# Minibinder edits against Actinomycetota thioredoxin

The target was a thioredoxin from Actinomycetota.

Target sequence: MDVKTEDFQRAVIERSHELPVVVDFWAAWCAPCRMLGPALEGEAAKREGLLELVKLDVDAEPEIAARYGIQSIPTVVAFRDGEPLTGFIGARPPRAVGEFFDEHVVEQARGVGPAAAVDSDATVMEVSL

Starting binder sequence: QEIFRFAADPEATRRRAEREEPFDREEIESVLAFVDRLGDDEEAVVIVDGPLPTFKRGPRAAQ

Here is the predicted structure of the unmutated complex.
Amino acid sequence: MDVKTEDFQRAVIERSHELPVVVDFWAAWCAPCRMLGPALEGEAAKREGLLELVKLDVDAEPEIAARYGIQSIPTVVAFRDGEPLTGFIGARPPRAVGEFFDEHVVEQARGVGPAAAVDSDATVMEVSL
Amino acid sequence: QEIFRFAADPEATRRRAEREEPFDREEIESVLAFVDRLGDDEEAVVIVDGPLPTFKRGPRAAQ
């Protein structure tokens, strides 16, 4: 599902209070982005109800990309409670996407880390704003 | 990892991208499309750190 700037608040920020929303920052000209998209979609479908996947075209929606400091594509950012939770840069095969979803999106979004709400494992990735 | 930098010059970019070993035809077209979207003061930074490149925009380096 493609998200536009006017929908981002509802579809990503507000929605992320109910479950993690994973945003695929991509562009139509980007061949590796086009290969990552199906991997994200396939792995997200296996985890229906645990996360949602949306896509944001950085050419069409440059204001959102700028707000979250997206300087590289493909870039994937998971949102929870209205804020970036974690993410990764670069294309990955389906198995690596699934591992990322399980270990860093679903698990972290449940707030079950050793220092819940205080010290999550930020060494996975820090998203610059 | 290898890093390739392309200025906002489509013809020079095509010649360089076709000469570089790691880029296939689809990746060359991605580089060209990306360069076409940059401002004159920007460059395309193409990062190859695995089988597929990552596209990053950056400020054009001083001479």
């Amino acid at each position: 599902m493609d998200v536009k700037t006017e929908d981002f608040q509802r579809a990503v920020i507000e929605r992320s209070h109910e479950l993690p929303v994973v945003v695929d920052f991509w562009a139509a000209w980007c061949a590796p982005c086009r290969m990552l998209g199906p991997a994200l979609e396939g792995e997200a479908a296996k985890r229906e109800g645990l996360l949602e996947l949306v896509k944001l075209d950085v050419d069409a929606e440059p204001e959102i990309a700028a707000r979250y400091g997206i300087q590289s594509i493909p870039t994937v950012v998971a949102f929870r409670d209205g804020e970036p939770l974690t993410g990764f840069i670069g294309a990955r095969p389906p198995r690596a996407v699934g591992e990322f979803f399980d270990e860093h999106v679903v698990e972290q979004a449940r707030g079950v880390g050793p220092a819940a709400a205080v010290d999550s494992d930020a060494t996975v990735m820090e998203v610059s704003l | 990892q290898e890093i390739f930098r392309f200025a906002a010059d489509p013809e020079a970019t095509r010649r360089r991208a076709e000469r570089e070993e790691p880029f296939d035809r689809e990746e060359i077209e991605s580089v060209l499309a990306f360069v076409d979207r940059l401002g004159d003061d920007e460059e395309a930074v193409v990062i190859v750190d695995g089988p597929l490149p990552t596209f990053k925009r950056g400020p054009r380096a001083a001479q």

All structures and effects on binding described here were computed from predictions of the interface, not measured.

## E26D, S30V, F34A, R57H

Binder S30 hydrogen-bonded to the backbone of target W29 and A31, and F34 lay against W29. Binder E26 grazed target A31 and R34, while R57 shared a backbone hydrogen bond with target Q71.

The four edits were predicted to weaken binding, and the starting design remained the baseline. No reliable pose emerged. Valine lacks serine's hydroxyl and alanine lacks a ring, so either could have loosened the hold around target W29.

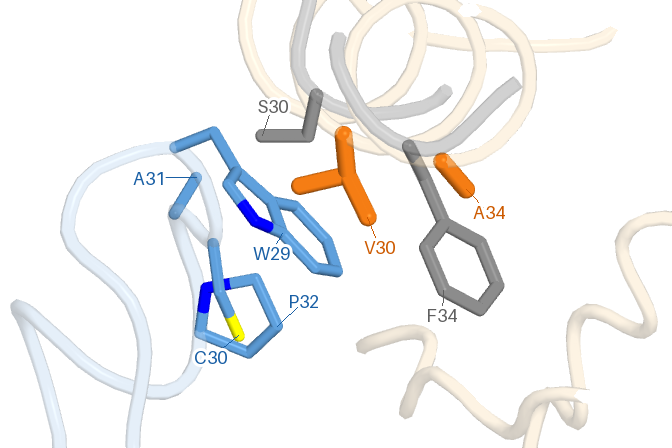
S30V and F34A, overlaid on the starting pose near target W29, C30, A31 and P32, with old side chains gray, new ones orange and target residues blue. Only one of the repeated predictions is pictured each time, with dashes for its possible hydrogen bonds; the text counts only contacts that most of the models share.

## S30I, L52V, F55L, K56T

Besides S30, this mutant changed binder L52, which touched target P32, M35 and A91, and K56, which touched target Q71 and S72. Binder F55 rested on target W29, C30 and P32, with a backbone hydrogen bond to I73.

The modelled interaction got weaker, and the edits were dropped. The binder could not be placed confidently. Leucine may fit the tryptophan and proline surface less well than a flat ring, though the other edits could also have been responsible.

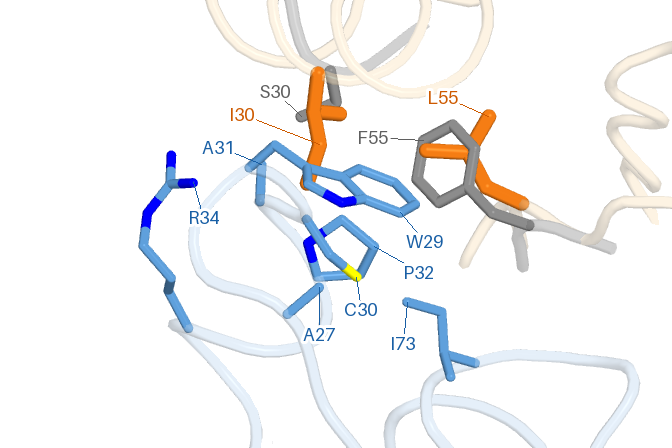
F55L and S30I, overlaid on the starting pose near target W29, C30, P32 and I73.

## S30R, A33V, F34L, R57Y

Binder S30, A33 and F34 all met target W29 from the second helix. R57, on the third strand, bonded to the backbone of target Q71.

This combination was predicted to destabilize the complex and was discarded. Its pose was uncertain. Reshaping three neighbours of one tryptophan, including a long arginine in place of a small serine, may have spoiled the fit.

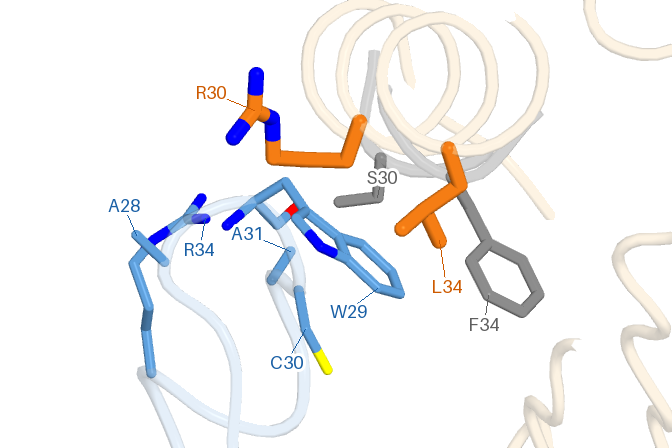
S30R and F34L, overlaid on the starting pose near target W29, A31 and R34.

## E26R, F55L, K56H

Binder E26 sat at the edge of the interface near target R34. F55 covered target W29, C30 and P32, and K56 lay along Q71 and S72.

Predicted binding weakened, leaving the baseline unchanged. There was no dependable pose to inspect. Losing the ring at 55 was again a possible cause, as was bringing a positive charge near target R34.

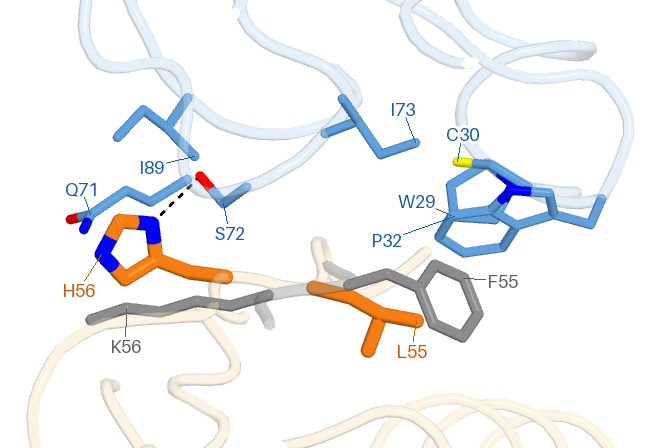
F55L and K56H near target W29, P32, Q71 and S72.

## E26K, L52P, F55Y

These edits replaced binder E26 beside target R34, the loop residue L52 against target P32, M35 and A91, and F55 against target W29, C30 and P32.

The modelled interaction became weaker, so the mutant was set aside. No binding arrangement was well supported. Tyrosine preserved the ring, which made the charge reversal at 26 or proline's constraint on the loop likelier suspects.

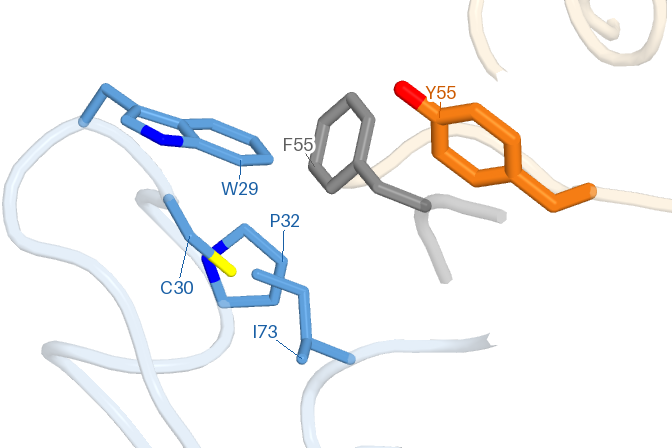
F55Y, overlaid on the starting pose near target W29, C30, P32 and I73.

## E21L, L52G, F55Y, K56R

Binder E21 had no consistent target contact. L52 leaned on target P32, M35 and A91, F55 on W29, C30 and P32, and K56 on Q71 and S72.

The mutant was predicted to strengthen binding greatly and became the baseline. Binder Y55 kept phenylalanine's contacts and backbone bond and also packed against target I73. R56 touched S72, while L21 stayed clear of the target. G52 only brushed leucine's former partners, but binder P51 now reached target A91 and R92, and S30 packed against A31.

Glycine may have let the loop settle differently. Since F55Y had also appeared in a weaker mutant, it did not guarantee a gain, and no single edit could be credited.

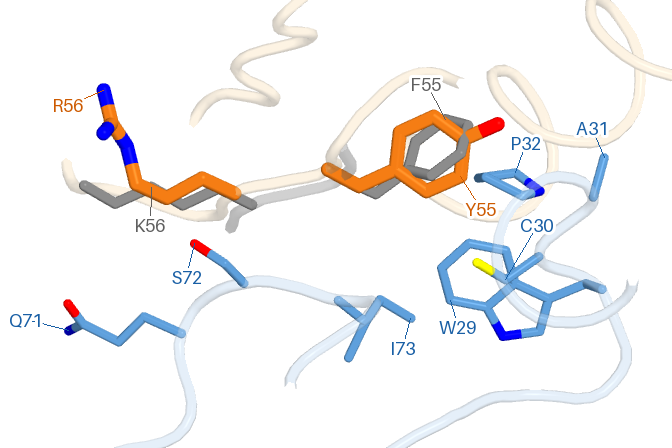
F55Y and K56R near target W29, P32, S72 and I73.

## E27D, F34A, P51L, R57K

Binder E27 skimmed target A31, F34 met W29, and P51 rested on A91, R92 and P93. R57 both touched target Q71 and bonded to its backbone.

A large loss of binding was predicted, and the edits were not kept. The pose was unresolved. Removing the ring beside target W29 or the proline that shaped the binder's loop could each have cost packing.

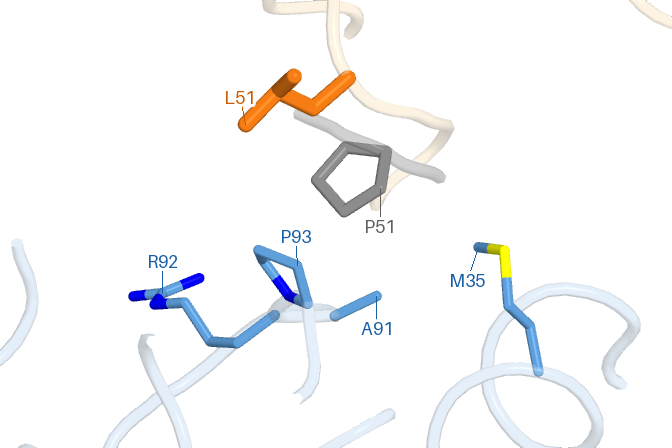
P51L, overlaid on the baseline pose near target M35, A91, R92 and P93.

## E2R, E27I, S30D, G58R

Binder E2 and G58 made no lasting target contact, and E27 only grazed target A31. S30 touched A31 and hydrogen-bonded to the backbone of target W29 and A31.

These edits were predicted to stabilize the complex, and all were carried into the new baseline. Binder D30 packed against target W29, C30 and A31 and kept the hydrogen bond to A31. R2, I27 and R58 had no regular target partners. Binder E26 gained packing on target A31 and R56 on Q71, while Y55 lost its packing on I73.

A short carboxylate is well suited to accepting backbone hydrogen bonds at the start of a helix, where target A31 sits. That may explain the gain, although S30D was not tested alone.

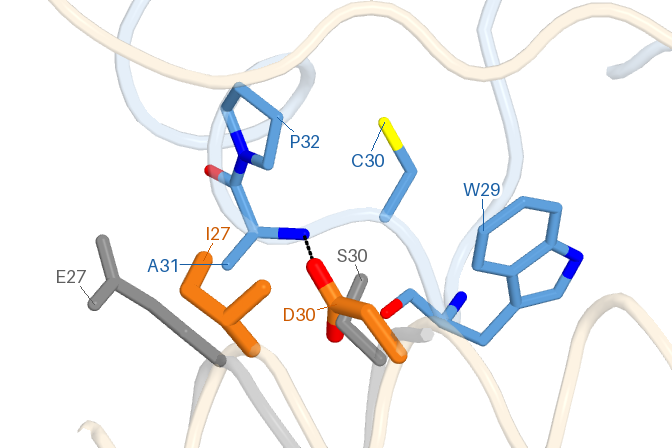
S30D and E27I near target W29, C30, A31 and P32.

## F34Y, R37Q, R57K

Binder F34 and R37 both lay against target W29, and R37 formed a salt bridge with target D59. R57 paired with target Q71.

The modelled interaction got much weaker, and the baseline stood. No trustworthy pose was found. Neutral glutamine cannot form the salt bridge, so this was a plausible cause, though the other two edits were not cleared by being conservative.

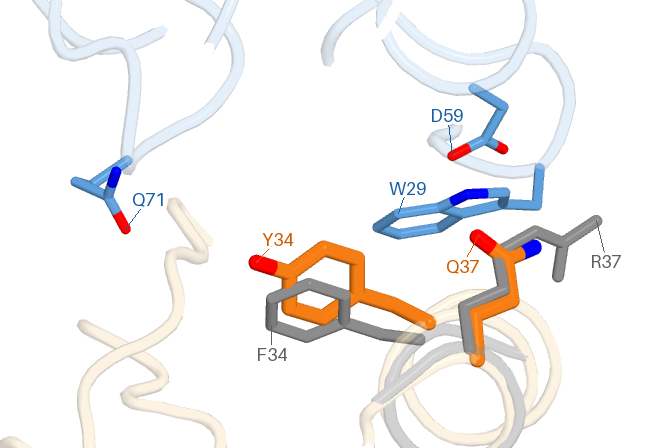
R37Q and F34Y, overlaid on the baseline pose near target W29, D59 and Q71.

## E26Q, F34L, R37Y, Y55R

Binder E26 touched target A31 and was salt-bridged to R34, while binder R37 was salt-bridged to target D59. F34, R37 and Y55 all met target W29.

The set was predicted to destabilize the complex severely and was rejected. Its placement was unreliable. The edits removed two charge pairs and both original rings beside target W29, giving several possible reasons for the loss.

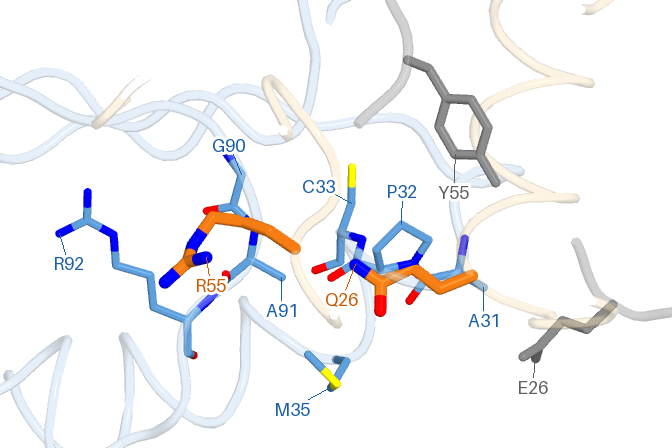
Y55R and E26Q, overlaid on the baseline pose near target A31, P32, M35 and R92.

## R37L, P51M, Y55E, R56M

Binder R37 linked target W29 and D59, and P51 touched M35, A91 and R92. Y55 covered target W29, C30 and P32, with R56 against Q71 and S72.

Predicted binding fell sharply, so none of the edits was retained. The binder had no well-defined position. Glutamate probably suited the largely nonpolar patch under position 55 poorly, and leucine could not pair with target D59.

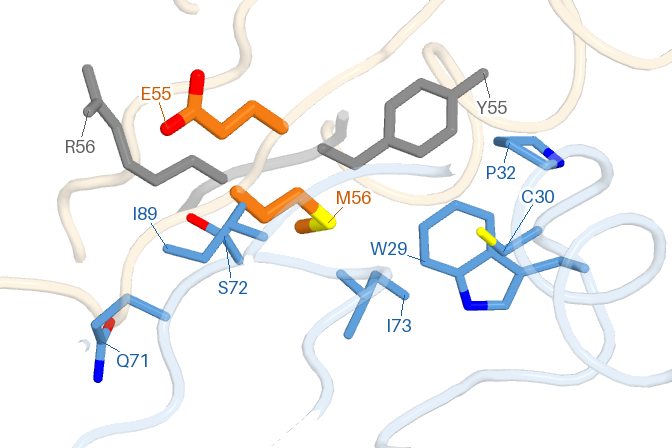
Y55E and R56M, overlaid on the baseline pose near target W29, P32, Q71 and S72.

## E26M, D30E, R37K, R57K

Binder E26 and R37 held the salt bridges to target R34 and D59. D30 hydrogen-bonded to the backbone of target A31, and R57 to that of Q71.

This mutant was predicted to weaken binding greatly and was dropped. No convincing pose resulted. Three edits preserved charge, suggesting that side-chain length and shape might matter too, but E26M also removed a charge pair.

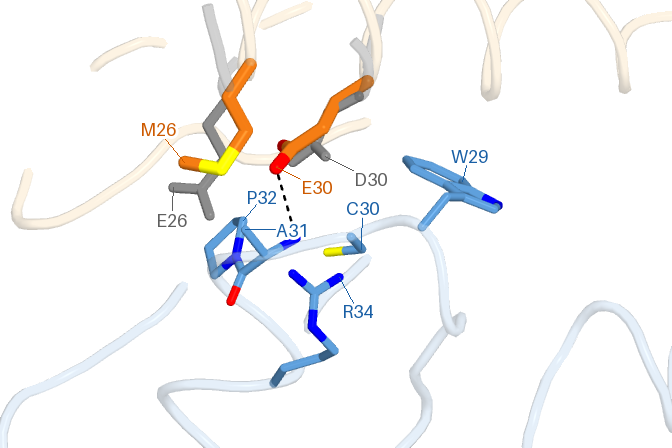
D30E and E26M near target W29, C30, A31 and R34.

## D30S, F34L, P51E, Y55F

Binder D30, F34 and Y55 surrounded target W29, while P51 rested on target M35, A91 and R92.

The modelled interaction weakened, and the baseline was kept. The binder adopted a different pose, with S30 hydrogen-bonded to the backbone of target Q71 and S72, L34 on V77, and E51 on R92. Binder F55 lay against target V77, T86 and G87, forming backbone bonds with the last two. Altering three partners of W29 may have made the original site less attractive.

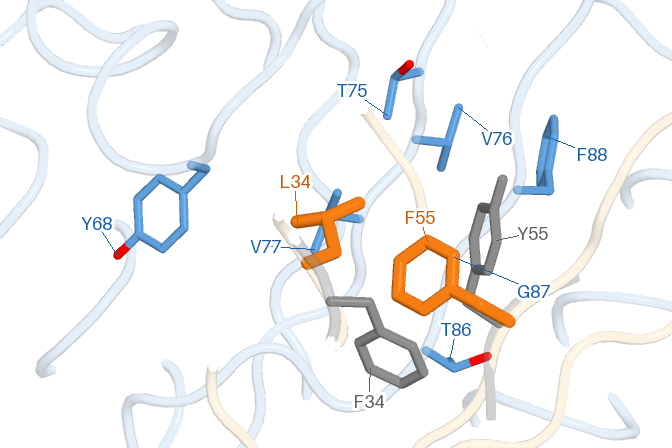
Y55F and F34L near target V77, T86 and G87, with the old binder overlaid on the new pose.

## Y55Q, R56N, R57E

These consecutive binder strand residues ran along target Q71, S72 and I73. Y55 and R57 supplied backbone hydrogen bonds, and the Y55 ring covered target W29, C30 and P32.

The edits were predicted to destabilize the complex markedly and were discarded. The pose was left in doubt. Backbone bonds remain chemically possible with these replacements, so the lost side-chain packing may have been needed to hold the strand in place.

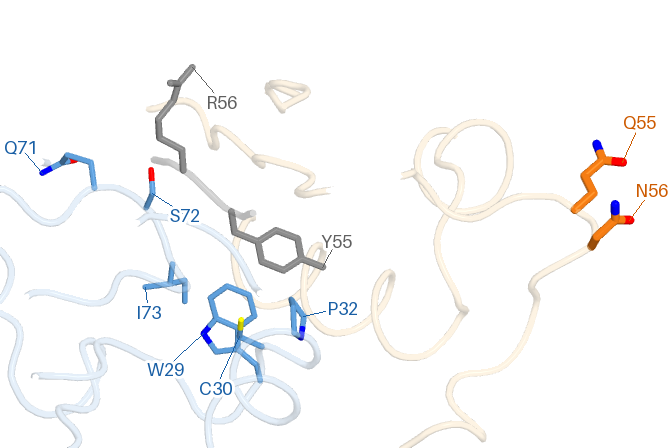
Y55Q and R56N, overlaid on the baseline pose near target W29, P32, S72 and I73.

## D30L, P53M, T54W

Binder D30 bonded to the backbone of target A31, and P53 sat against P32. T54 lightly touched target S72, I73, P74, I89 and G90.

The modelled interaction became far weaker, and the baseline did not change. No pose could be assigned with confidence. Leucine's side chain cannot hydrogen-bond, and tryptophan may have been too bulky for the space around position 54.

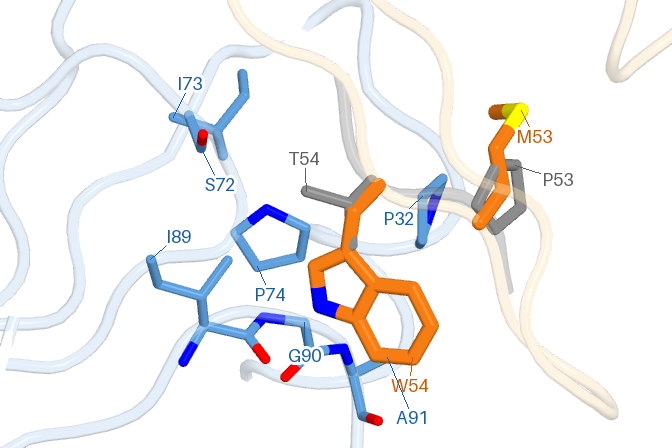
T54W and P53M, overlaid on the baseline pose near target P32, I73, P74 and I89.

## P22G, V31T, D40P

Binder P22 and D40 lay in loops and V31 in the second helix. None touched the target consistently.

The mutant was predicted to strengthen binding and became the baseline. The new residues also stayed off the interface. Binder R37 added packing against target D59, while R56 lost its contact with Q71. These small shifts did not explain the gain, which may have come from the binder's own conformation.

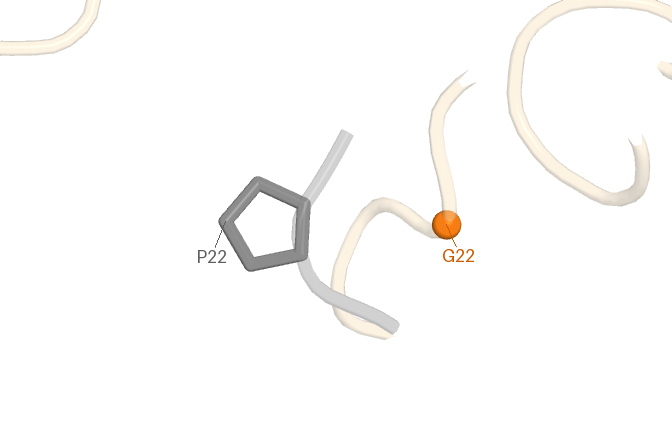
P22G, with the old binder overlaid on the new pose and no target residue near enough to draw.

## G22E, D30S, Y55F, R56K

Binder G22 was away from the target. D30 touched target W29, C30 and A31, Y55 touched W29, C30 and P32, and R56 touched S72.

Binding was predicted to weaken substantially, and the edits were not adopted. Binder F55 and K56 kept their predecessors' contacts, and E22 made none. S30 bonded to the backbone of target W29 and A31 but packed only on W29. Binder E26 lost its packing on target A31, while P51 gained P93.

Reduced packing around target A31 may have contributed, but the contacts hardly accounted for so large a loss.

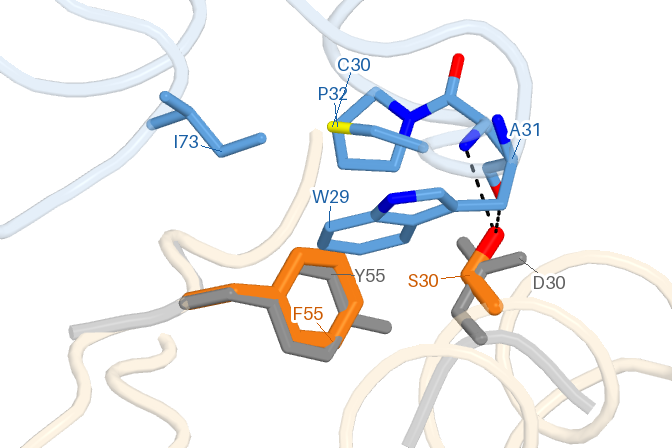
Y55F and D30S near target W29, C30, A31, P32 and I73.

## F34Y, Y55A, R56N

Binder F34 and Y55 both pressed against target W29, with Y55 also covering C30 and P32. R56 lay against target S72.

The modelled interaction got much weaker, so the baseline stayed. No credible pose emerged. Alanine probably left the patch under the tyrosine uncovered, consistent with the losses in every mutant lacking a ring at 55.

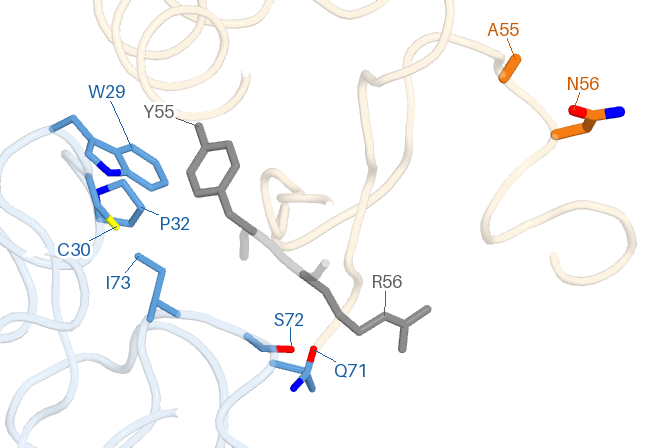
Y55A and R56N, overlaid on the baseline pose near target W29, C30, P32 and S72.

## Final design and what the predictions favor

The best design combined E21L, L52G, F55Y and K56R with E2R, E27I, S30D and G58R, followed by P22G, V31T and D40P. It had a confidently modelled interface and was predicted to bind far more strongly than the start.

Final binder sequence: QRIFRFAADPEATRRRAERELGFDREIIEDTLAFVDRLGPDEEAVVIVDGPGPTYRRRPRAAQ

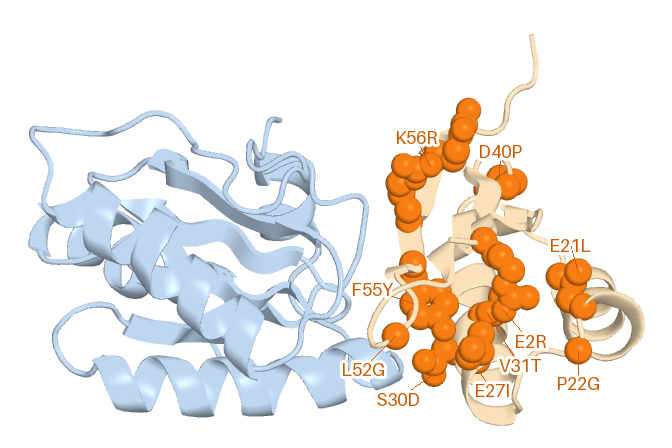
The final complex, with the target pale blue, the binder pale orange and side chains that differ from the start as orange spheres.

The predictions favor a binder that surrounds target W29 and runs a strand along target Q71 to I73. Binder 55 serves both roles and appears to need an aromatic ring, with tyrosine in the best design. On the helix, the favored residues are aspartate at 30 for the backbone of target A31, alanine at 33 and phenylalanine at 34 for W29, and arginine at 37 for W29 and D59. Arginines at 56 and 57 meet target S72 and Q71. Prolines at 51 and 53, flanking a glycine, cover target A91, R92 and P32.

Because edits always came in groups, these preferences remain inferences. The predictions argue against nonaromatic residues at binder 55, hydrophobic or longer side chains at 30, and replacing E26, F34, R37 or R57, even with similar residues.